The surface this binder covers is a largely helical face of an HD domain-containing protein from a marine sediment metagenome, where aromatic and aliphatic side chains form a greasy strip bordered by charged and polar ones. Both the structures and the outcomes below are computed, taken from a model's own judgement of the interface, and nothing here has been measured.

Target: MTKRDFIRMAKWISENTSADEEWAHIRASHIKFVCHIAEEAEKLQGNRKVFEKELFLRAIVHYDKERKTEK
Starting binder, the first template: DDLAELERLKREAAEVMQDLQEASDRLAAEFIEALREHAAQGGDEDETDALVAAAFDEFFEIMGRLYRRLRRLLRQIRRIRRRRRRRRRRRRRQ

Predicted complex (target, then binder):
Amino acid sequence: MTKRDFIRMAKWISENTSADEEWAHIRASHIKFVCHIAEEAEKLQGNRKVFEKELFLRAIVHYDKERKTEK
Amino acid sequence: DDLAELERLKREAAEVMQDLQEASDRLAAEFIEALREHAAQGGDEDETDALVAAAFDEFFEIMGRLYRRLRRLLRQIRRIRRRRRRRRRRRRRQ
């Protein structure tokens, strides 16, 4: 599992959901999907650790802010 | 009746939001099983990386279709709300 894949997913989640109360549950489900896949892939890849949940969440917030500042 | 149509569209939008969550859960389970089967067959790290990339691509495709449906429903809801506001303004002027 690569860092590029996490960045693609963080951007996609930011573009398609928001942190608003109505969307928070859906965003959480997509984050859960990524975490489940990353956890399993890293078990299978031994000592390779690429995914950090905190960094992934920060990436989502980064893309949220980037869209606001480009207006 | 605009109110009845609005309530129906909101219910349909909630159903699509539920479908997004259920599809996400289903896809995670399917991809985890695929990853485990690949590892049991002796797959290496590059093959695991390829499976994850494919899983994300499929996730984007499936969820994209559901989000397009949701956006269509939200546009319809906004159209009805605008129509109701215009009707309220006309009644208040009489």

Two helices of the binder lie on this face. Helix 2 does much of the packing: F56, F59, F60, M63, Y67 and L70 run along the target's M1, M9, W12, W23, F33 and I37. Helix 1 sets L20, L27, A28, F31 and I32 against the target's I26, F33, H36 and I37. Around the edge, binder D25, R36, D49 and D57 pair with the target's K32, E40, R48 and R8. Each step below changes two binder residues at once, so an outcome belongs to the pair unless another step helps to separate them.

Step 1 makes the mutations A39->V/F59->H, and the pair is predicted to be strongly deleterious, so the template stands. In the template, F59 on helix 2 packs on the target's M9, W12, H30 and F33. H59 gains an H-bond to H30 and keeps F33, but loses M9 and W12. On helix 1, V39 nearly loses the contact that A39 has with L44. A likely reason is that histidine, smaller and more polar than phenylalanine, fills this greasy patch less well.

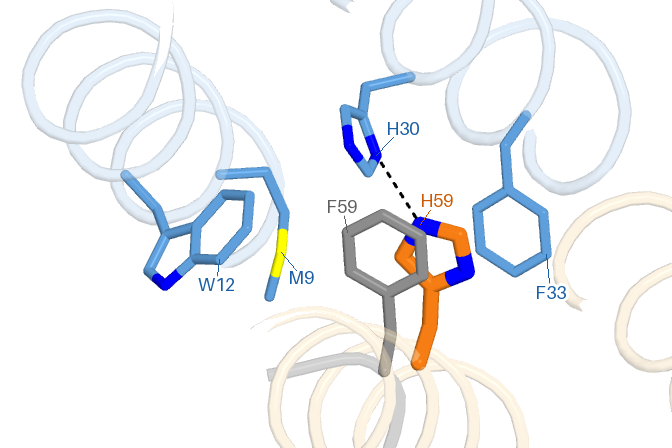
F59->H near the target's M9, W12, H30 and F33, with the old side chain in gray, the new one in orange and the target's residues in blue. These views use one predicted model apiece and draw its polar contacts as dashes; the text follows the consensus of the predictions, so the two can differ.

Step 2 tests V52->K/F59->Y on the same template. This too is predicted to be strongly deleterious, and neither mutation is kept. V52, on helix 2, packs on the target's M1 and I37; K52 holds M1 and reaches A41 but leaves I37. Y59 gives up M9 and W12 while keeping H30 and F33, and adds an H-bond to H30. Putting a charged lysine where valine met an aliphatic side chain may be part of the cost, though the step can't separate it from the change at 59.

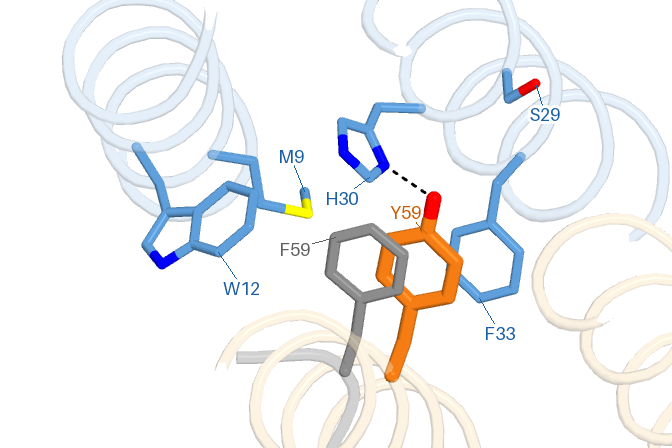
F59->Y beside the target's M9, W12, S29, H30 and F33.

In step 3 the mutations are F59->P/Y67->A, with a predicted effect that is again strongly deleterious; the template does not change. Y67 sits further along helix 2, packed on the target's W12, N16 and W23 and H-bonded to H30. The model places neither P59 nor A67 with any confidence, so there are no new contacts to read. Both mutations remove an aromatic ring, and the loss of that much packing surface probably matters.

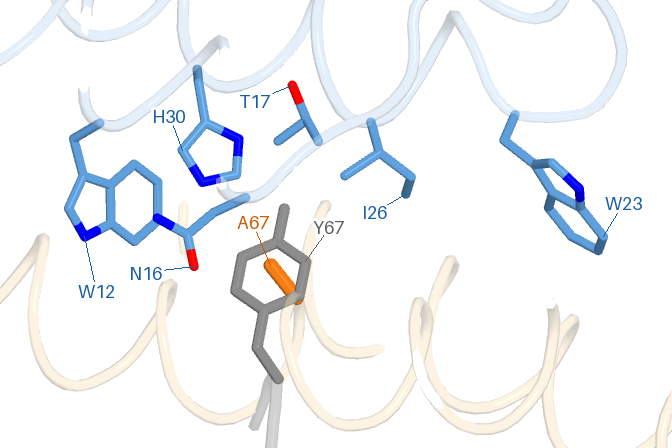
Y67->A in the area of the target's W12, N16, T17, W23, I26 and H30.

S24->H/F60->W is the fourth step, and it is predicted to be strongly deleterious, leaving the template as it was. H24, on helix 1, keeps the H-bond that S24 makes to the backbone of the target's S29 and also packs on F33. On helix 2, W60 stays on M9 and W12 but loses R8. Elsewhere, binder F31 loses F33 and R36 no longer packs on E40. These shifts are modest, and they don't account for so large a drop.

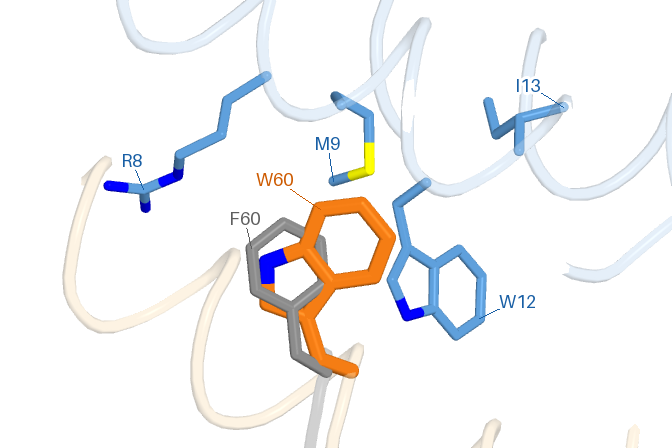
F60->W with the target's R8, M9, W12 and I13.

Step 5 brings in D49->N/F56->M. The prediction is deleterious, though less severely than in the steps before it, and the template is retained. D49, at the edge of helix 2, has a salt bridge with the target's R48 and H-bonds to Q45 and the backbone of M1; N49 only packs on T2. F56 spans M1, D5, M9, F33 and I37, whereas M56 covers just the first three. Losing the aromatic ring, and with it F33 and I37, is a plausible cause, but the polar losses at 49 came at the same time.

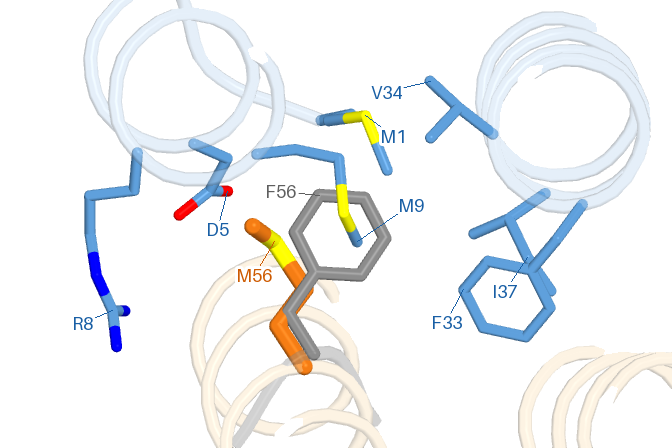
F56->M among the target's M1, D5, R8, M9, F33, V34 and I37.

With M17->V/D49->Y, step 6 is predicted to be neutral, and the template carries on unchanged. V17, on helix 1, still packs on the target's I26, as M17 did. Y49 gives up every polar contact of D49, including the salt bridge with R48, and packs on A41 and V50 instead. Perhaps the new aromatic packing makes up for the lost charge pair.

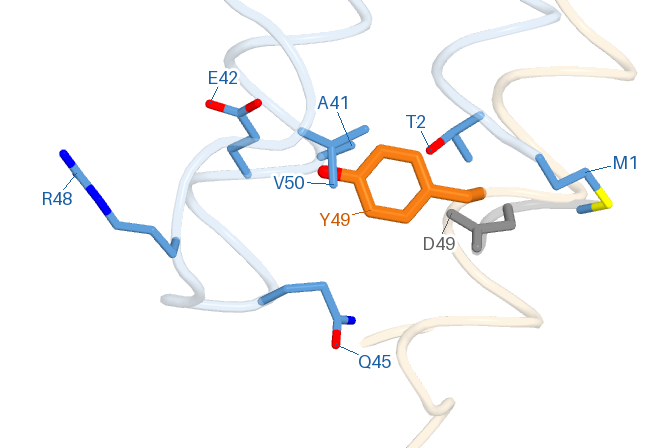
D49->Y near the target's M1, T2, A41, E42, Q45, R48 and V50.

Step 7 applies M63->S/Y67->L, both on helix 2. The pair is predicted to be beneficial, and both mutations enter the template. S63 keeps the contact with the target's W12 and adds an H-bond to H30. L67 still packs on N16 and W23, but gives up W12 and the tyrosine's H-bond to H30. The polar partner of H30 thus moves from 67 to 63, and this may let a greasy leucine serve at 67; which mutation brings the gain is not resolved.

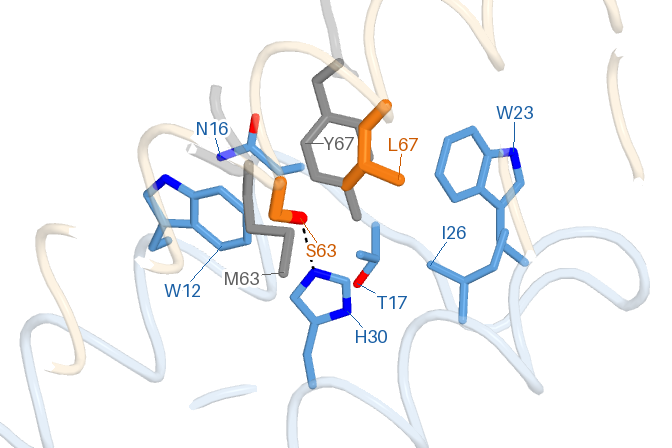
M63->S and Y67->L around the target's W12, N16, T17, W23, I26 and H30.

Step 8 starts from that new template and tries A53->E/S63->D. It is predicted to be deleterious, so S63 and A53 stay. Residue 53 on helix 2 lies near the target's D5 and R8 with little real contact, as alanine or as glutamate. D63 keeps the H-bond to H30 and packs on it, but loses W12. A negative charge probably suits the space beside that aromatic ring less well than a small, neutral serine.

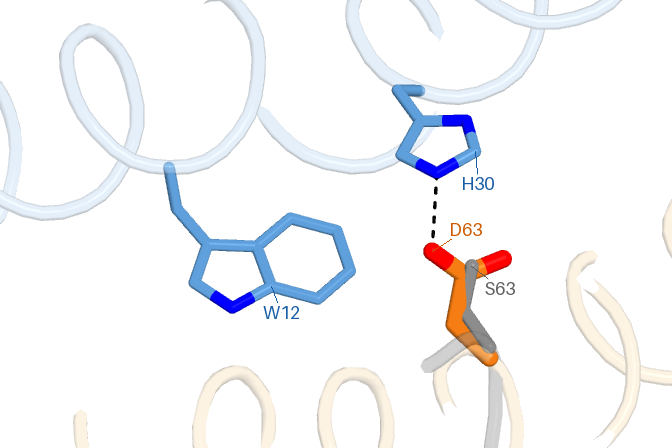
S63->D beside the target's W12 and H30.

A28->V/F60->W makes up step 9, which is predicted to be deleterious and is not carried forward. V28, on helix 1, keeps the target's F33 and adds H36. In this template F60 packs on W12 alone, while W60 touches M9, W12, I13, H30 and V34. Both mutations therefore gain contacts and the prediction still falls. Binder D57 loses its salt bridge with R8 and S63 moves from W12 to H30, so the larger tryptophan may be disturbing its neighbors.

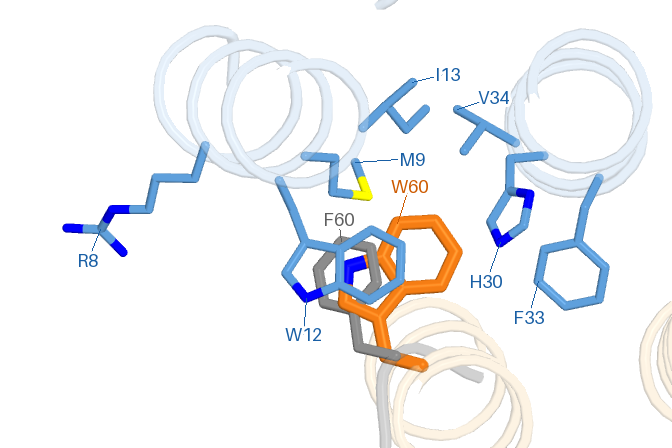
F60->W with the target's R8, M9, W12, I13, H30, F33 and V34.

Step 10 returns to position 53 with A53->D/A55->V, and is predicted to be neutral; the template stays put. D53 forms a salt bridge with the target's R8 but also sits close to D5, which carries the same charge. V55, also on helix 2, packs on I37 just as A55 does. The attraction and the repulsion at 53 may roughly cancel.

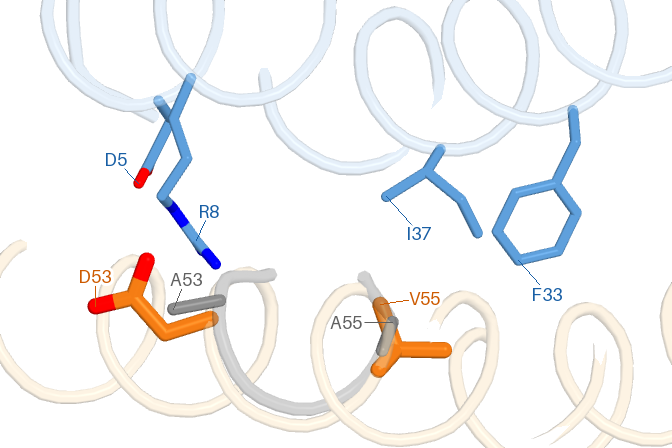
A53->D and A55->V near the target's D5, R8, F33 and I37.

In step 11, I32->M/F60->Y is predicted to be deleterious, and the template keeps I32 and F60. I32, on helix 1, packs on the target's H36, I37 and E40; M32 holds only E40. Y60 stays on W12, as F60 does. The contacts point toward 32, where a greasy side chain loses its greasy partner I37, but the added polarity of tyrosine at 60 can't be ruled out.

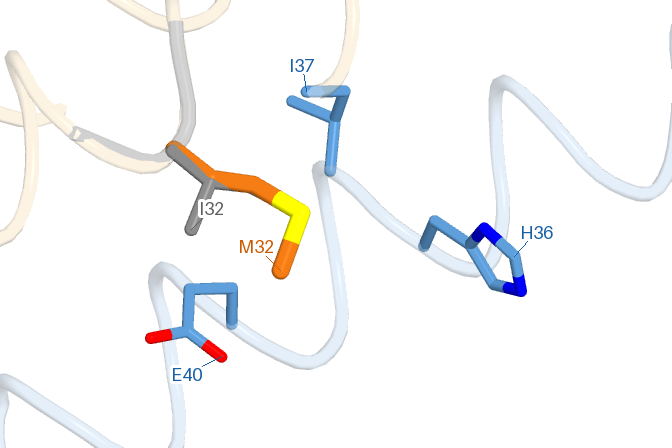
I32->M against the target's H36, I37 and E40.

Step 12 pairs S24->Q/R36->L, two helix 1 mutations predicted to be deleterious together, and the template is again unaltered. Q24 gains an H-bond to the backbone of the target's S29 and packs on S29 and F33, where S24 had only a marginal contact with F33. L36 keeps the packing on L44 but has no charge to pair with E40. The lost salt bridge is the likelier cause, since 24 only gains contacts.

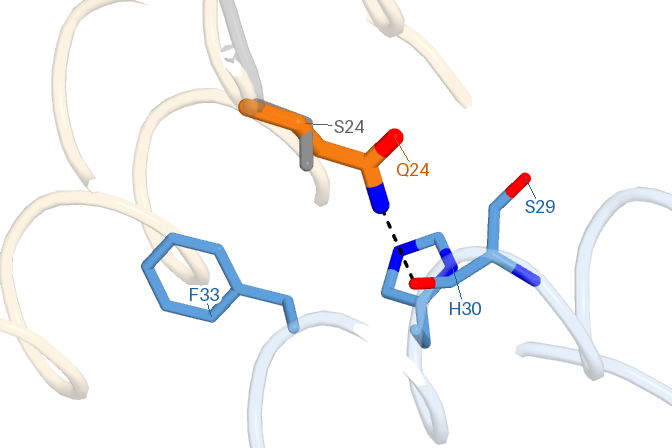
S24->Q near the target's S29, H30 and F33.

A28->D/F56->L, in step 13, is predicted to be neutral, and neither mutation is adopted. D28 stays on the target's F33 and adds packing and an H-bond to H36. L56 keeps M1, M9 and V34, gains F33 and loses I37. Leucine is still large and greasy enough to cover most of what phenylalanine covers, which may be why little changes.

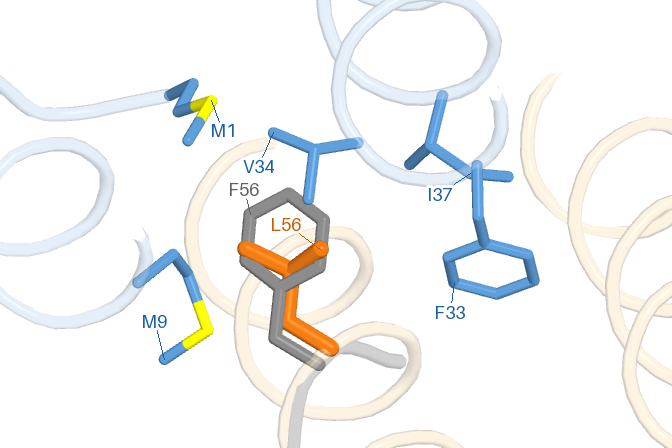
F56->L among the target's M1, M9, F33, V34 and I37.

Step 14 combines T48->L/F59->Y on helix 2 and is also predicted to be neutral, so the template remains. L48 packs on the target's Q45, as T48 does, and Y59 packs on H30 and F33, as F59 does here. Tyrosine keeps the aromatic ring, and that is probably what these two target residues need most.

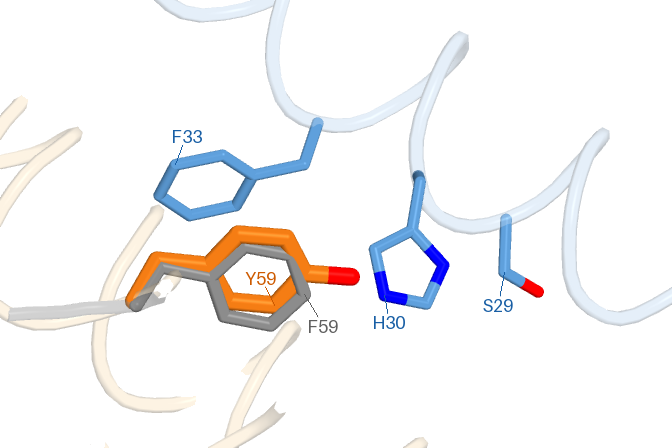
F59->Y with the target's S29, H30 and F33.

Next, step 15 installs L35->W/A55->Y. The prediction is strongly deleterious, and the template keeps L35 and A55. On helix 1, W35 holds the target's A41 and adds L44 and Q45. On helix 2, Y55 finds no steady contact with the target, where A55 packed on I37. Binder A39 also loses L44 and T48 loses Q45. Two large rings are probably more bulk than this part of the interface can take.

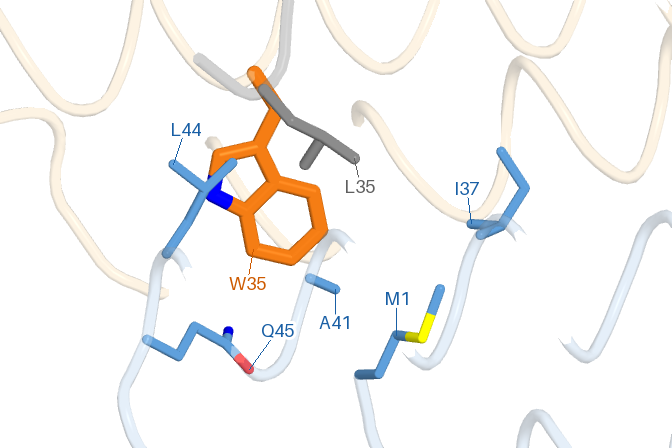
L35->W beside the target's M1, I37, A41, L44 and Q45.

Step 16 makes L67->H/L74->F on helix 2. It is predicted to be beneficial, and both mutations join the template. L67 packed on the target's N16 and W23; H67 packs on W12, N16, W23, I26 and H30, with H-bonds to H30 and to the backbone of N16. F74 stays on W23 and adds E22. S63 loses its H-bond to H30, but H67 now supplies one. An aromatic side chain that is also polar plausibly suits this mixed pocket, though F74 may share the credit.

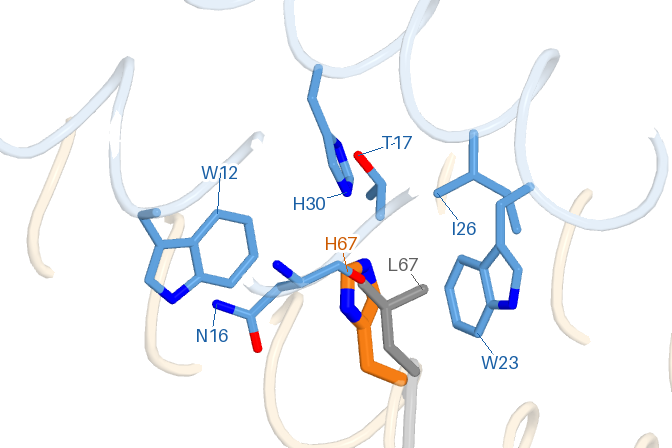
L67->H in the pocket formed by the target's W12, N16, T17, W23, I26 and H30.

The best design is therefore the starting binder with M63->S/Y67->H/L74->F, and its predicted improvement over the start is large.

Final binder: DDLAELERLKREAAEVMQDLQEASDRLAAEFIEALREHAAQGGDEDETDALVAAAFDEFFEISGRLHRRLRRLFRQIRRIRRRRRRRRRRRRRQ

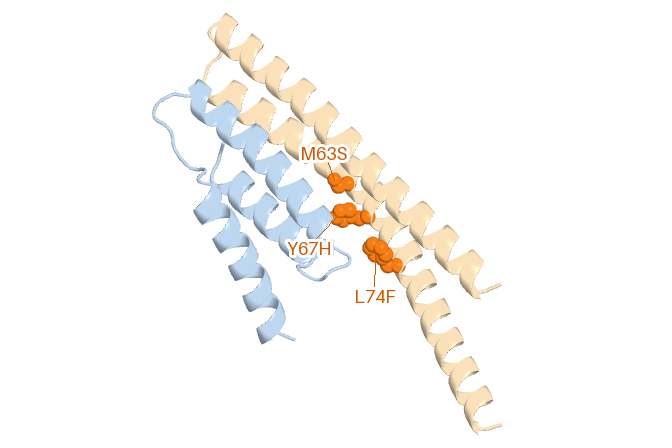
The whole final complex, with the target in pale blue, the binder in pale orange, and the side chains at 63, 67 and 74 that differ from the start as orange spheres.

What this target wants, as far as the predictions show, is a greasy, aromatic helix 2 with polar groups placed where the target can use them. Position 67 matters most clearly: the predictions favor histidine there, which packs among W12, W23 and I26 while H-bonding to H30 and the backbone of N16. Next to it, 63 favors a small serine over an acid, and 74 appears to favor phenylalanine against W23, though it was tested only together with H67.

At 59, an aromatic ring is the safer choice over M9, W12, H30 and F33. Tyrosine was neutral in one pair and strongly deleterious in another, alongside V52->K, so lysine at 52 is the more suspect of those two, with the caution that the templates differed. At 56, a large greasy side chain is favored: leucine held up, while methionine fell in a pair. F60 is best left alone, since every pair that changed it did worse, even when tryptophan gained contacts.

On helix 1, the predictions favor I32 against I37 and R36 paired with E40, each inferred from a single pair. Bulky rings at 35 and 55 together should be avoided. The edge is more forgiving: 49 tolerated the loss of its salt bridge in one pair, and 28 and 53 each accepted an acid in a neutral one. The broader lesson is that added contacts alone don't predict a gain; the side chain also has to match its surroundings in size, charge and polarity.